The target was a TniQ family protein from Vibrio, possibly a single domain of it. Its site was a largely hydrophobic surface of loops and helices, faced by a 65-residue minibinder of two helices joined by a loop.

Target: MFNVSWPMHPQPLPDEIFSSWMARAAVCNGEGLSRFIKLTIPELRAIDKSIDNFLSETMIKRVSTKMNTSFRCVHQTTLDSYVGFVCETDTNRCHRKYNILNSGETSALRYFQQFCPICLKEGKAYFRKTWRLSFVTVCCVHNCLLEDRCSKCGSPVLVMSNKHQDKRRTYLGSISTCHKCLHDLSDIDRRPALESVIKYAPHDPTGRFNLNVRSSREAVS

Starting binder: SKKKMAEELNEAIESISSNIELIDANLKVLKKHPGLKNDPLVKELEEIRAIFKAIKKALKKKLKK

Predicted structure:
Amino acid sequence: MFNVSWPMHPQPLPDEIFSSWMARAAVCNGEGLSRFIKLTIPELRAIDKSIDNFLSETMIKRVSTKMNTSFRCVHQTTLDSYVGFVCETDTNRCHRKYNILNSGETSALRYFQQFCPICLKEGKAYFRKTWRLSFVTVCCVHNCLLEDRCSKCGSPVLVMSNKHQDKRRTYLGSISTCHKCLHDLSDIDRRPALESVIKYAPHDPTGRFNLNVRSSREAVS
Amino acid sequence: SKKKMAEELNEAIESISSNIELIDANLKVLKKHPGLKNDPLVKELEEIRAIFKAIKKALKKKLKK
């Protein structure tokens, strides 16, 4: 019955992005993430990384019922909640080149899902909505660079593509596990923000303090 | 070489300046909006901006050497 909440309905953590919340909820209910999403939002046609950008009013109501969470709280986990100040006015196109990192871009210059390795180690591992903003390149809590890839294999962070969880038919890992090689994403030394930029400028291979306009122009054109 | 380093430092300074401008634009909008001026994002952006300003100052100092 779609009208009955999941047995386990953990609430969103402070500033948690929708996909992170869904992955934690799937674990709590012993479900694979893809199946969890399909059962929670039967109207959703594609389960991919764009799920964080926008949910229709009907879809938000589905999540609200299944997670025992207010409509407003569910909406606040999506990037659509930035409409009017971070995103430009077009809510259906949250791939704005200047404010939100492009989830469709696979260029090695800068991946869309950032994280602070220390935040992932302290308390519950989860991804923050602000880590999707192009101008948020540091963690102000830990005064370090945000990372955008697995330190072992270099893969981008793809929460919705956890193939190892799907093969086991249960979600056994945390969201801090690399979907490709299973390395712990938080297993990397903190890179202090000021010292790292001074040391690696001019040789910053990740472009973290460079809003690479060339990459953004290619995405727009 | 010193010329290549200076060019890359200038690119880094321009990049961090662009980030500061984006933060400033968003803070202006957030602070004018009655429902958002007390949002935790305001404090977070102000703290990140302070980190970026410190980085920009240090990069300019390194460029002068």
């Amino acid at each position: 019955m779609f009208n009955v909440s999941w047995p386990m309905h953990p609430q969103p953590l402070p500033d948690e992005i929708f996909s992170s919340w869904m992955a934690r909820a799937a674990v709590c209910n012993g479900e694979g993430l893809s199946r969890f999403i399909k059962l929670t939002i039967p109207e959703l046609r594609a389960i991919d990384k764009s799920i964080d950008n926008f949910l229709s009013e009907t879809m938000i109501k589905r999540v609200s019922t299944k997670m025992n969470t207010s409509f407003r709280c569910v909406h606040q986990t999506t990037l659509d909640s930035y409409v009017g100040f971070v995103c430009e006015t077009d809510t259906n196109r949250c791939h704005r080149k200047y404010n939100i990192l492009n989830s469709g871009e696979t260029s090695a210059l800068r991946y869309f899902q950032q994280f602070c390795p220390i935040c992932l180690k302290e308390g519950k591992a989860y991804f923050r909505k602000t880590w999707r903003l192009s101008f948020v390149t540091v963690c102000c809590v830990h005064n370090c660079l945000l990372e955008d890839r697995c330190s072992k294999c270099g893969s981008p962070v793809l929460v919705m593509s956890n193939k190892h969880q799907d093969k086991r038919r249960t979600y056994l890992g945390s969201i801090s596990t690399c979907h490709k090689c299973l390395h712990d994403l938080s297993d990397i030394d903190r890179r202090p923000a000021l010292e790292s930029v001074i040391k690696y400028a001019p040789h910053d291979p990740t472009g973290r303090f460079n809003l690479n306009v060339r990459s953004s122009r290619e995405a727009v054109s | 070489s010193k010329k290549k380093m200076a060019e890359e430092l200038n690119e880094a300074i321009e990049s961090i300046s662009s980030n500061i401008e984006l933060i400033d634009a968003n803070l202006k909008v957030l602070k004018k909006h009655p429902g958002l001026k007390n949002d935790p994002l305001v404090k977070e952006l102000e703290e990140i901006r302070a980190i970026f300003k410190a980085i920009k100052k240090a990069l300019k100092k390194k460029l002068k050497k």

All structures and outcomes here were computed, and only experiments could confirm them. Every mutation was made in the binder, on the running best.

## Mutant 1

In p.Leu30Met/p.Ala58Glu, first-helix Leu30 had grazed target Phe85, and second-helix Ala58 had rested on target Ile198. The mutant came out level in the prediction and was not kept. Met30 packed on Phe85 and Glu58 also reached target Leu194, but the added contact brought no net gain.

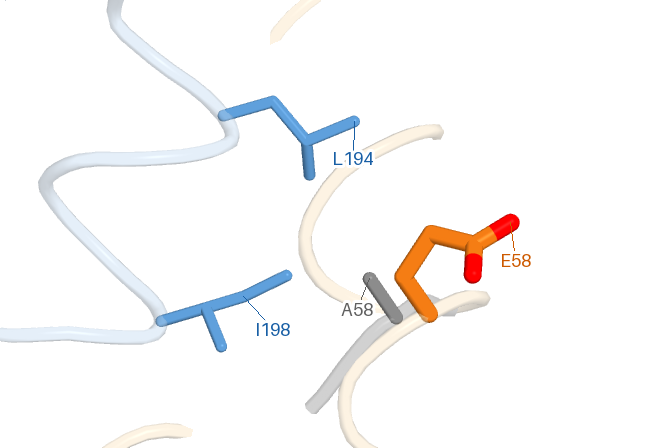
Binder p.Ala58Glu beside target Leu194 and Ile198, with the old side chain gray, the new one orange and target residues blue. The close-ups each come from a single predicted structure, whose polar contacts are dashed; only those that persist from model to model count as bonds in the text.

## Mutant 2

The second-helix pair p.Leu45Thr/p.Leu59Phe replaced Leu45, which lay against target Phe135, and Leu59, which brushed target Val197, Ile198 and Ala201. It came out far behind in the prediction. No reliable pose emerged; threonine may have covered Phe135 poorly, or phenylalanine may have crowded its neighbours.

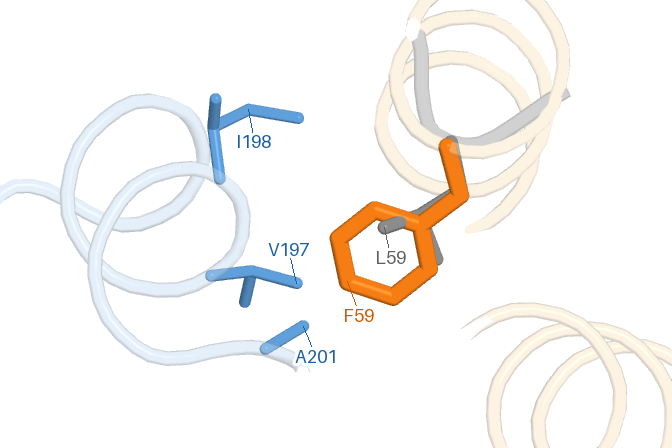
Binder p.Leu59Phe, overlaid on the earlier pose, with target Val197, Ile198 and Ala201.

## Mutant 3

Before p.Leu41Asp/p.Glu47Lys, second-helix Leu41 had skimmed target Tyr82 and Thr130, while Glu47 had leaned on target Cys140. The prediction put this mutant far behind, and its placement was uncertain. Burying aspartate beside aromatic residues was a plausible cost, though not separately tested.

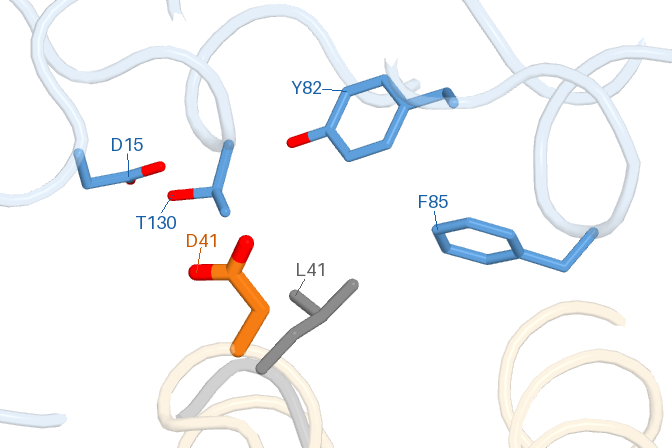
Binder p.Leu41Asp, overlaid on the earlier pose, with target Tyr82, Phe85 and Thr130.

## Mutant 4

With p.Leu30Ile, the leucine grazing target Phe85 became its isomer. The result was a predicted tie, leaving the running best unchanged. Isoleucine made equally faint contact, suggesting a tolerant edge position.

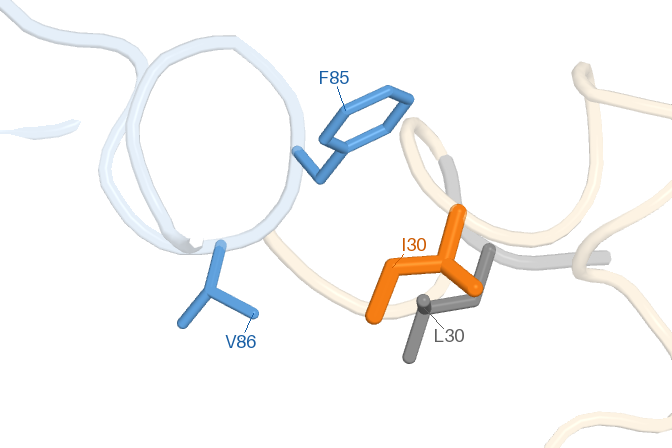
Binder p.Leu30Ile near target Phe85 and Val86.

## Mutant 5

The mutations p.Leu41Val/p.Glu47Phe revisited the leucine near target Tyr82 and Thr130 and the glutamate on target Cys140. This mutant came out far behind in the prediction. It adopted a different pose, with Val41 on target Tyr82, Leu133 and Phe135, and Phe47 on target Val138, Cys140 and Ala193. These hydrophobic contacts apparently could not compensate for the original arrangement.

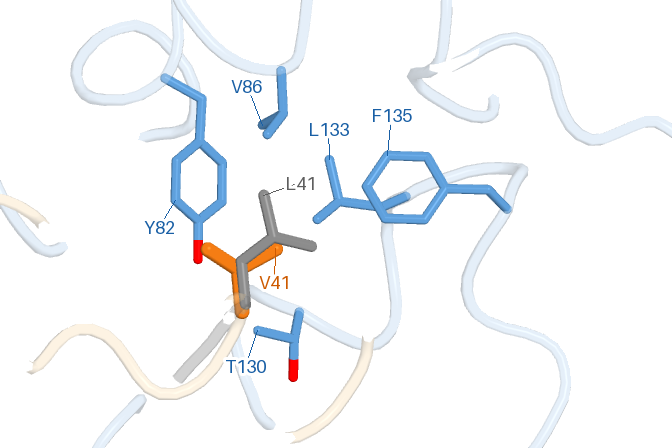
Binder p.Leu41Val with target Tyr82, Leu133 and Phe135, the old binder overlaid on the new pose.

## Mutant 6

In p.Glu8Arg, a first-helix glutamate lying against target Pro202 took the opposite charge. The mutant came out ahead in the prediction and became the running best. Arg8 spanned target Pro202 and Pro205, and binder Met5 gained target His203, although binder Lys62 lost its hydrogen bond to the target Ile198 backbone. The longer side chain probably covered this loop better, and its charge may have suited nearby target Asp204.

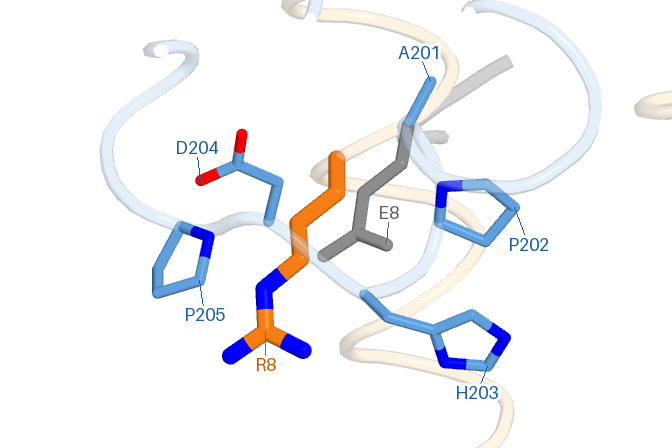
Binder p.Glu8Arg along the target loop from Ala201 to Pro205.

## Mutant 7

The pair p.Leu22Lys/p.Leu36Ile altered first-helix Leu22, on target Phe135, and loop residue Leu36, on target Phe85. In the prediction it fell far behind. Both new residues kept those partners, but the binder shifted and lost contacts with target His203, Leu211 and Asn212. A long, charged side chain beside Phe135 or a β-branched one in the loop may have been responsible.

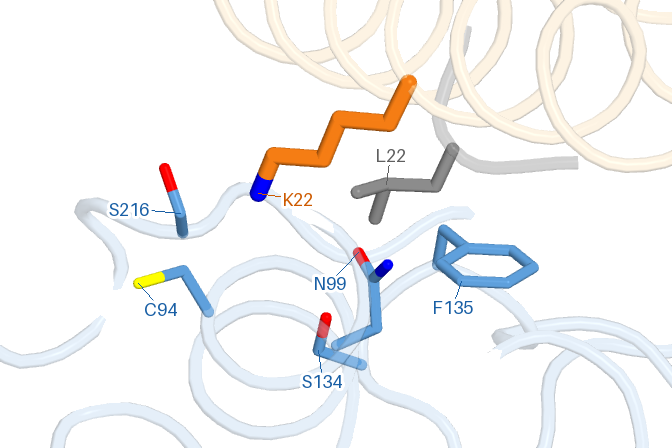
Binder p.Leu22Lys with target Asn99, Ser134 and Phe135.

## Mutant 8

Before p.Ala12Asn/p.Glu44Lys, first-helix Ala12 had brushed target Ala201 and Asn210. Second-helix Glu44 had hydrogen-bonded to target Thr130, close to the like-charged target Asp15. The mutant came out far behind, with no dependable predicted pose. Losing the hydrogen bond may have outweighed any relief of repulsion, or asparagine may have fitted poorly.

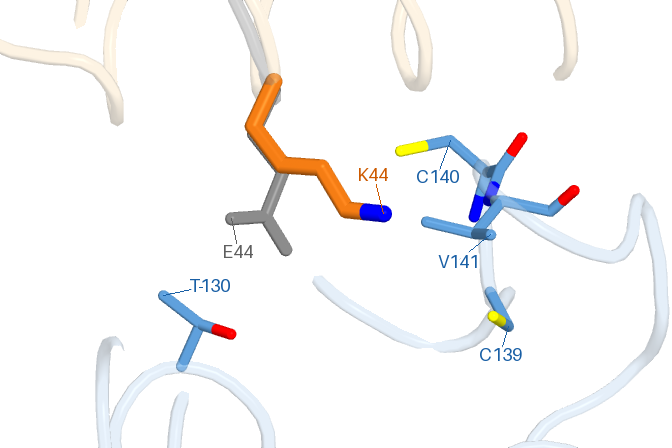
Binder p.Glu44Lys, overlaid on the earlier pose, with target Thr130 and Cys140.

## Mutant 9

In p.Ala12Ser/p.Glu47Phe, the alanine near target Ala201 and Asn210 changed along with the glutamate on target Cys140. The prediction left the pair far behind. Ser12 found no stable partner, Phe47 spread across target Val138, Cys139, Cys140 and Asn143, and binder Met5 and Arg8 left target Pro202. Both Phe47 mutants had moved, suggesting that the ring encouraged another pose, though it was never tested alone.

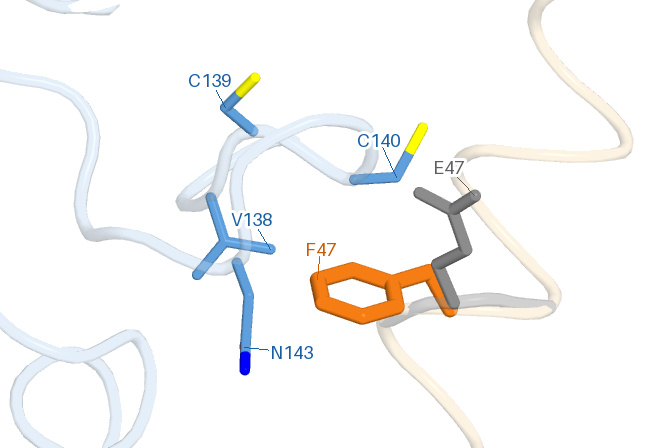
Binder p.Glu47Phe with target Val138, Cys140 and Asn143, the old binder overlaid on the new pose.

## Mutant 10

Near the end of the second helix, p.Lys62Arg replaced a lysine resting on target Pro202. It came out even in the prediction and was set aside. Arginine kept that contact and hydrogen-bonded to the target Ile198 backbone, a bond perhaps too exposed to matter.

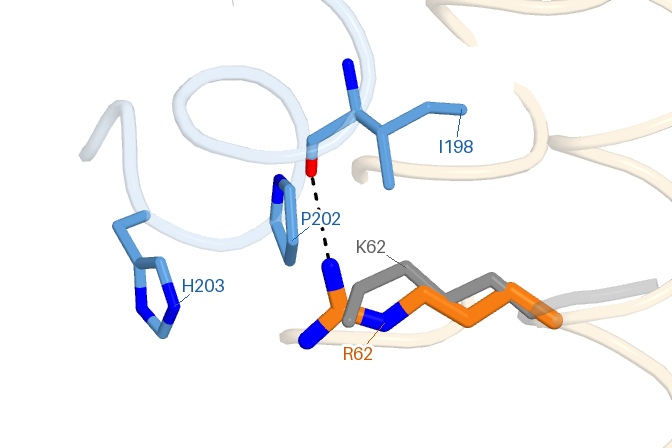
Binder p.Lys62Arg with target Ile198, Pro202 and His203.

## Mutant 11

The pair p.Glu11Ala/p.Glu47Lys removed two glutamates, first-helix Glu11 without a stable partner and Glu47 on target Cys140. The prediction placed it level, so neither mutation was retained. Ala11 remained free and Lys47 still met Cys140. This tolerance of lysine pointed to p.Leu41Asp as the likelier problem in mutant 3.

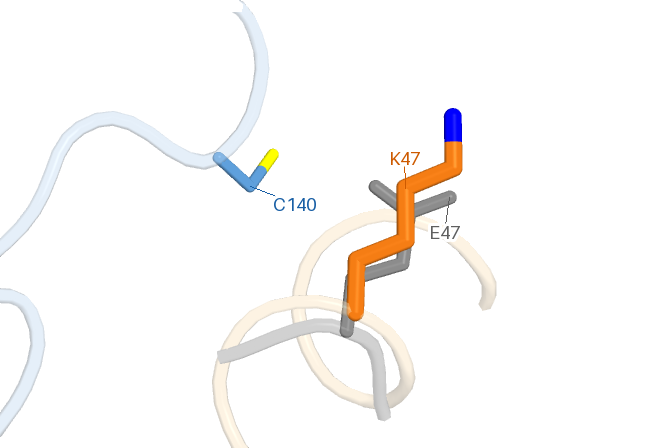
Binder p.Glu47Lys beside target Cys140.

## Mutant 12

Early in the first helix, p.Met5Leu replaced a methionine touching target Pro202 and His203. Mutant and running best tied in the prediction, and methionine stayed. Leucine reached only Pro202, so the His203 contact seemed dispensable.

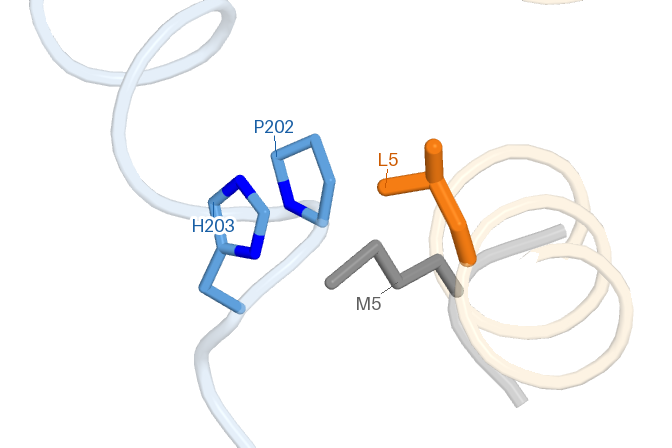
Binder p.Met5Leu with target Pro202 and His203.

## Mutant 13

Before p.Val29Leu/p.Phe52Leu, first-helix Val29 had sat on target Phe85, and second-helix Phe52 on target Phe135, Val138 and Leu211. The pair came out level in the prediction and was dropped. Both leucines made only light contact, but binder Asn19 gained a hydrogen bond to target Thr137, possibly offsetting the looser packing.

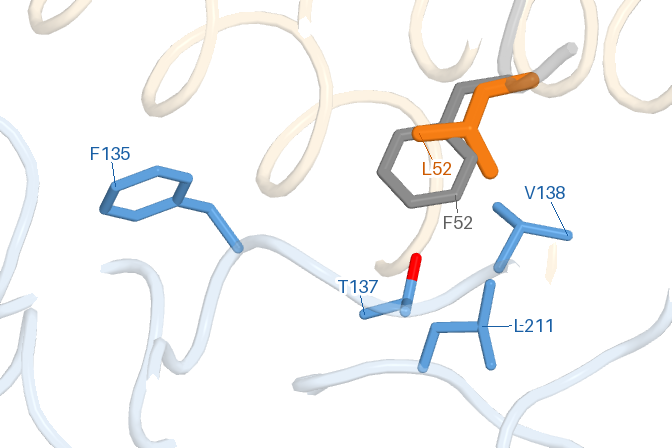
Binder p.Phe52Leu with target Phe135, Thr137, Val138 and Leu211.

## Mutant 14

In p.Leu22Ser/p.Phe52Tyr, the leucine on target Phe135 changed together with the phenylalanine on target Phe135, Val138 and Leu211. This mutant came out ahead in the prediction, and both mutations entered the running best. Ser22 still touched Phe135. Tyr52 packed on Val138 and hydrogen-bonded to the backbone of target Phe135 and Thr137, and to the Thr137 side chain. Its hydroxyl plausibly satisfied polar groups that phenylalanine could not, although serine's share remained unknown.

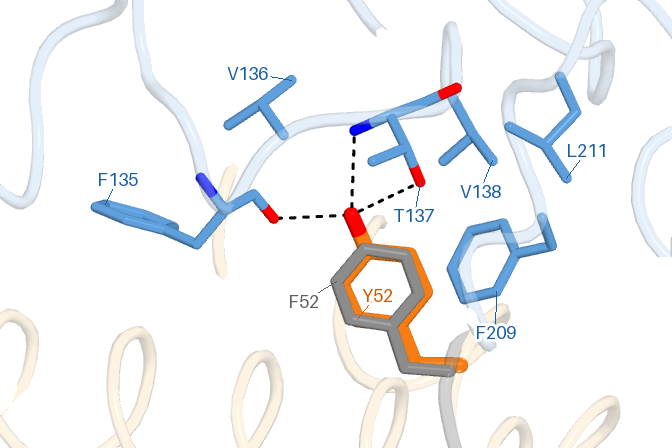
Binder p.Phe52Tyr with target Phe135, Thr137 and Val138.

## Mutant 15

The pair p.Leu41His/p.Glu44Arg replaced Leu41, now against target Phe85, and Glu44, bonded to target Thr130 near target Asp15. It finished far behind in the prediction, without a trustworthy pose. Every substitution at either position had now accompanied a large setback, suggesting that both residues helped seat the second helix, though neither was changed alone.

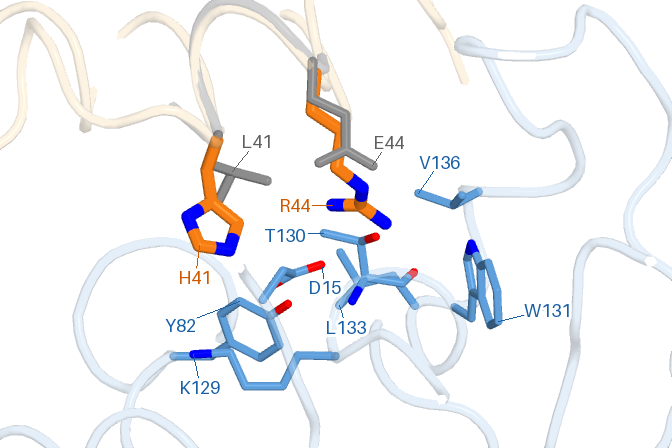
Binder p.Leu41His/p.Glu44Arg, overlaid on the earlier pose, with target Asp15, Tyr82 and Thr130.

## Mutant 16

Before p.Ser15Ala/p.Leu36Phe, first-helix Ser15 had lacked a persistent partner, and loop residue Leu36 had rested on target Phe85. The predicted outcome was level, and the pair was not adopted. Ala15 met target Leu211 and Phe36 stayed on Phe85, so the loop apparently had room for a ring without needing one.

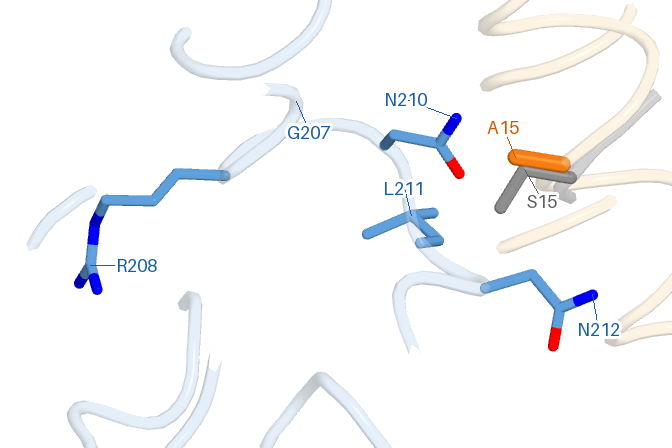
Binder p.Ser15Ala with target Asn210, Leu211 and Asn212.

## Mutant 17

In p.Ile55Asn/p.Lys62Arg, second-helix Ile55 had packed against target Ala193, Leu194 and Val197, and Lys62 against target Ile198 and Pro202. The mutant came out behind in the prediction. Asn55 retained only Leu194, Arg62 made faint contacts, and binder Arg8 and Leu9 lost Pro202. Since p.Lys62Arg alone had been neutral earlier, the likelier cause was a polar amide facing a hydrophobic patch.

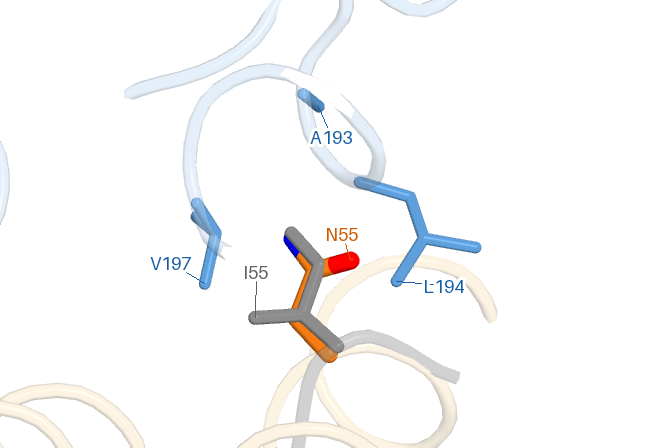
Binder p.Ile55Asn with target Ala193, Leu194 and Val197.

## Mutant 18

With p.Ala54Met, a second-helix alanine grazing target Leu194 was lengthened. It drew level in the prediction and was not carried forward. Methionine also just skimmed Leu194, probably because it lay at the interface rim.

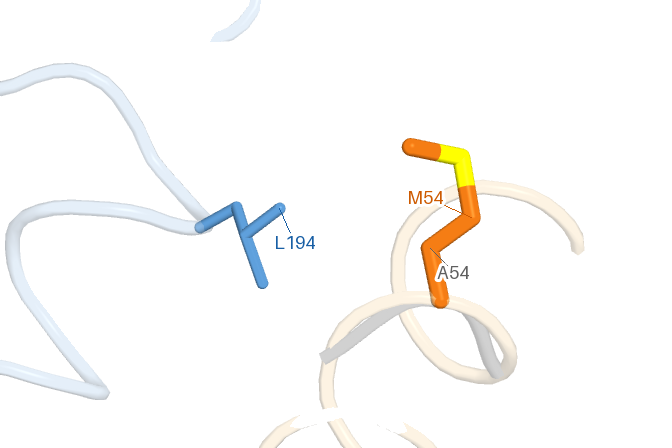
Binder p.Ala54Met beside target Leu194.

## What the predictions favored

The overall best was mutant 14, carrying p.Glu8Arg/p.Leu22Ser/p.Phe52Tyr. It came out far ahead of the start in the prediction, with a confidently modelled interface.

Final binder: SKKKMAERLNEAIESISSNIESIDANLKVLKKHPGLKNDPLVKELEEIRAIYKAIKKALKKKLKK

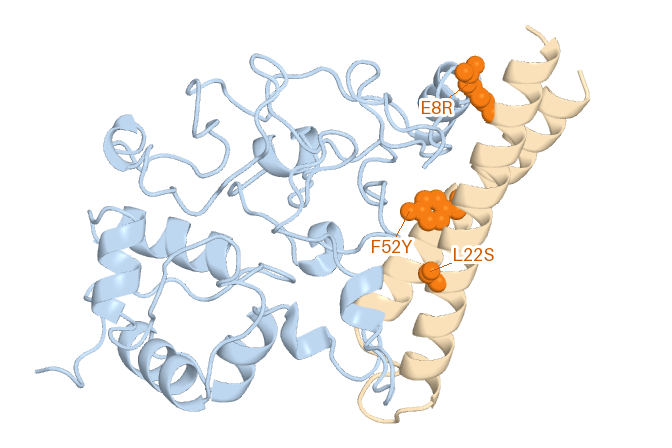
The final complex, with the target pale blue, the binder pale orange and side chains differing from the start as orange spheres.

The predictions favored a hydrophobic second-helix face, with binder Ile48 and Ile51 on target Val138 and Cys140, and Ile55 and Leu59 on the target helix around Val197. At its center they favored binder Tyr52, hydrogen-bonding to the target Phe135–Thr137 loop, together with a small Ser22. Binder Arg8 suited the target's Pro202 and Pro205, while nonpolar residues, including Leu36 and Leu41, covered target Phe85. Binder Glu44 appeared worth keeping for its bond to target Thr130, despite nearby Asp15.

On evidence from paired mutations, the predictions disfavored replacing binder Ala12, Leu41 or Leu45, a positive charge at 22 or 44, phenylalanine at 47 and a polar residue at 55. Extra bulk at binder positions 36, 54 and 58 brought no predicted benefit.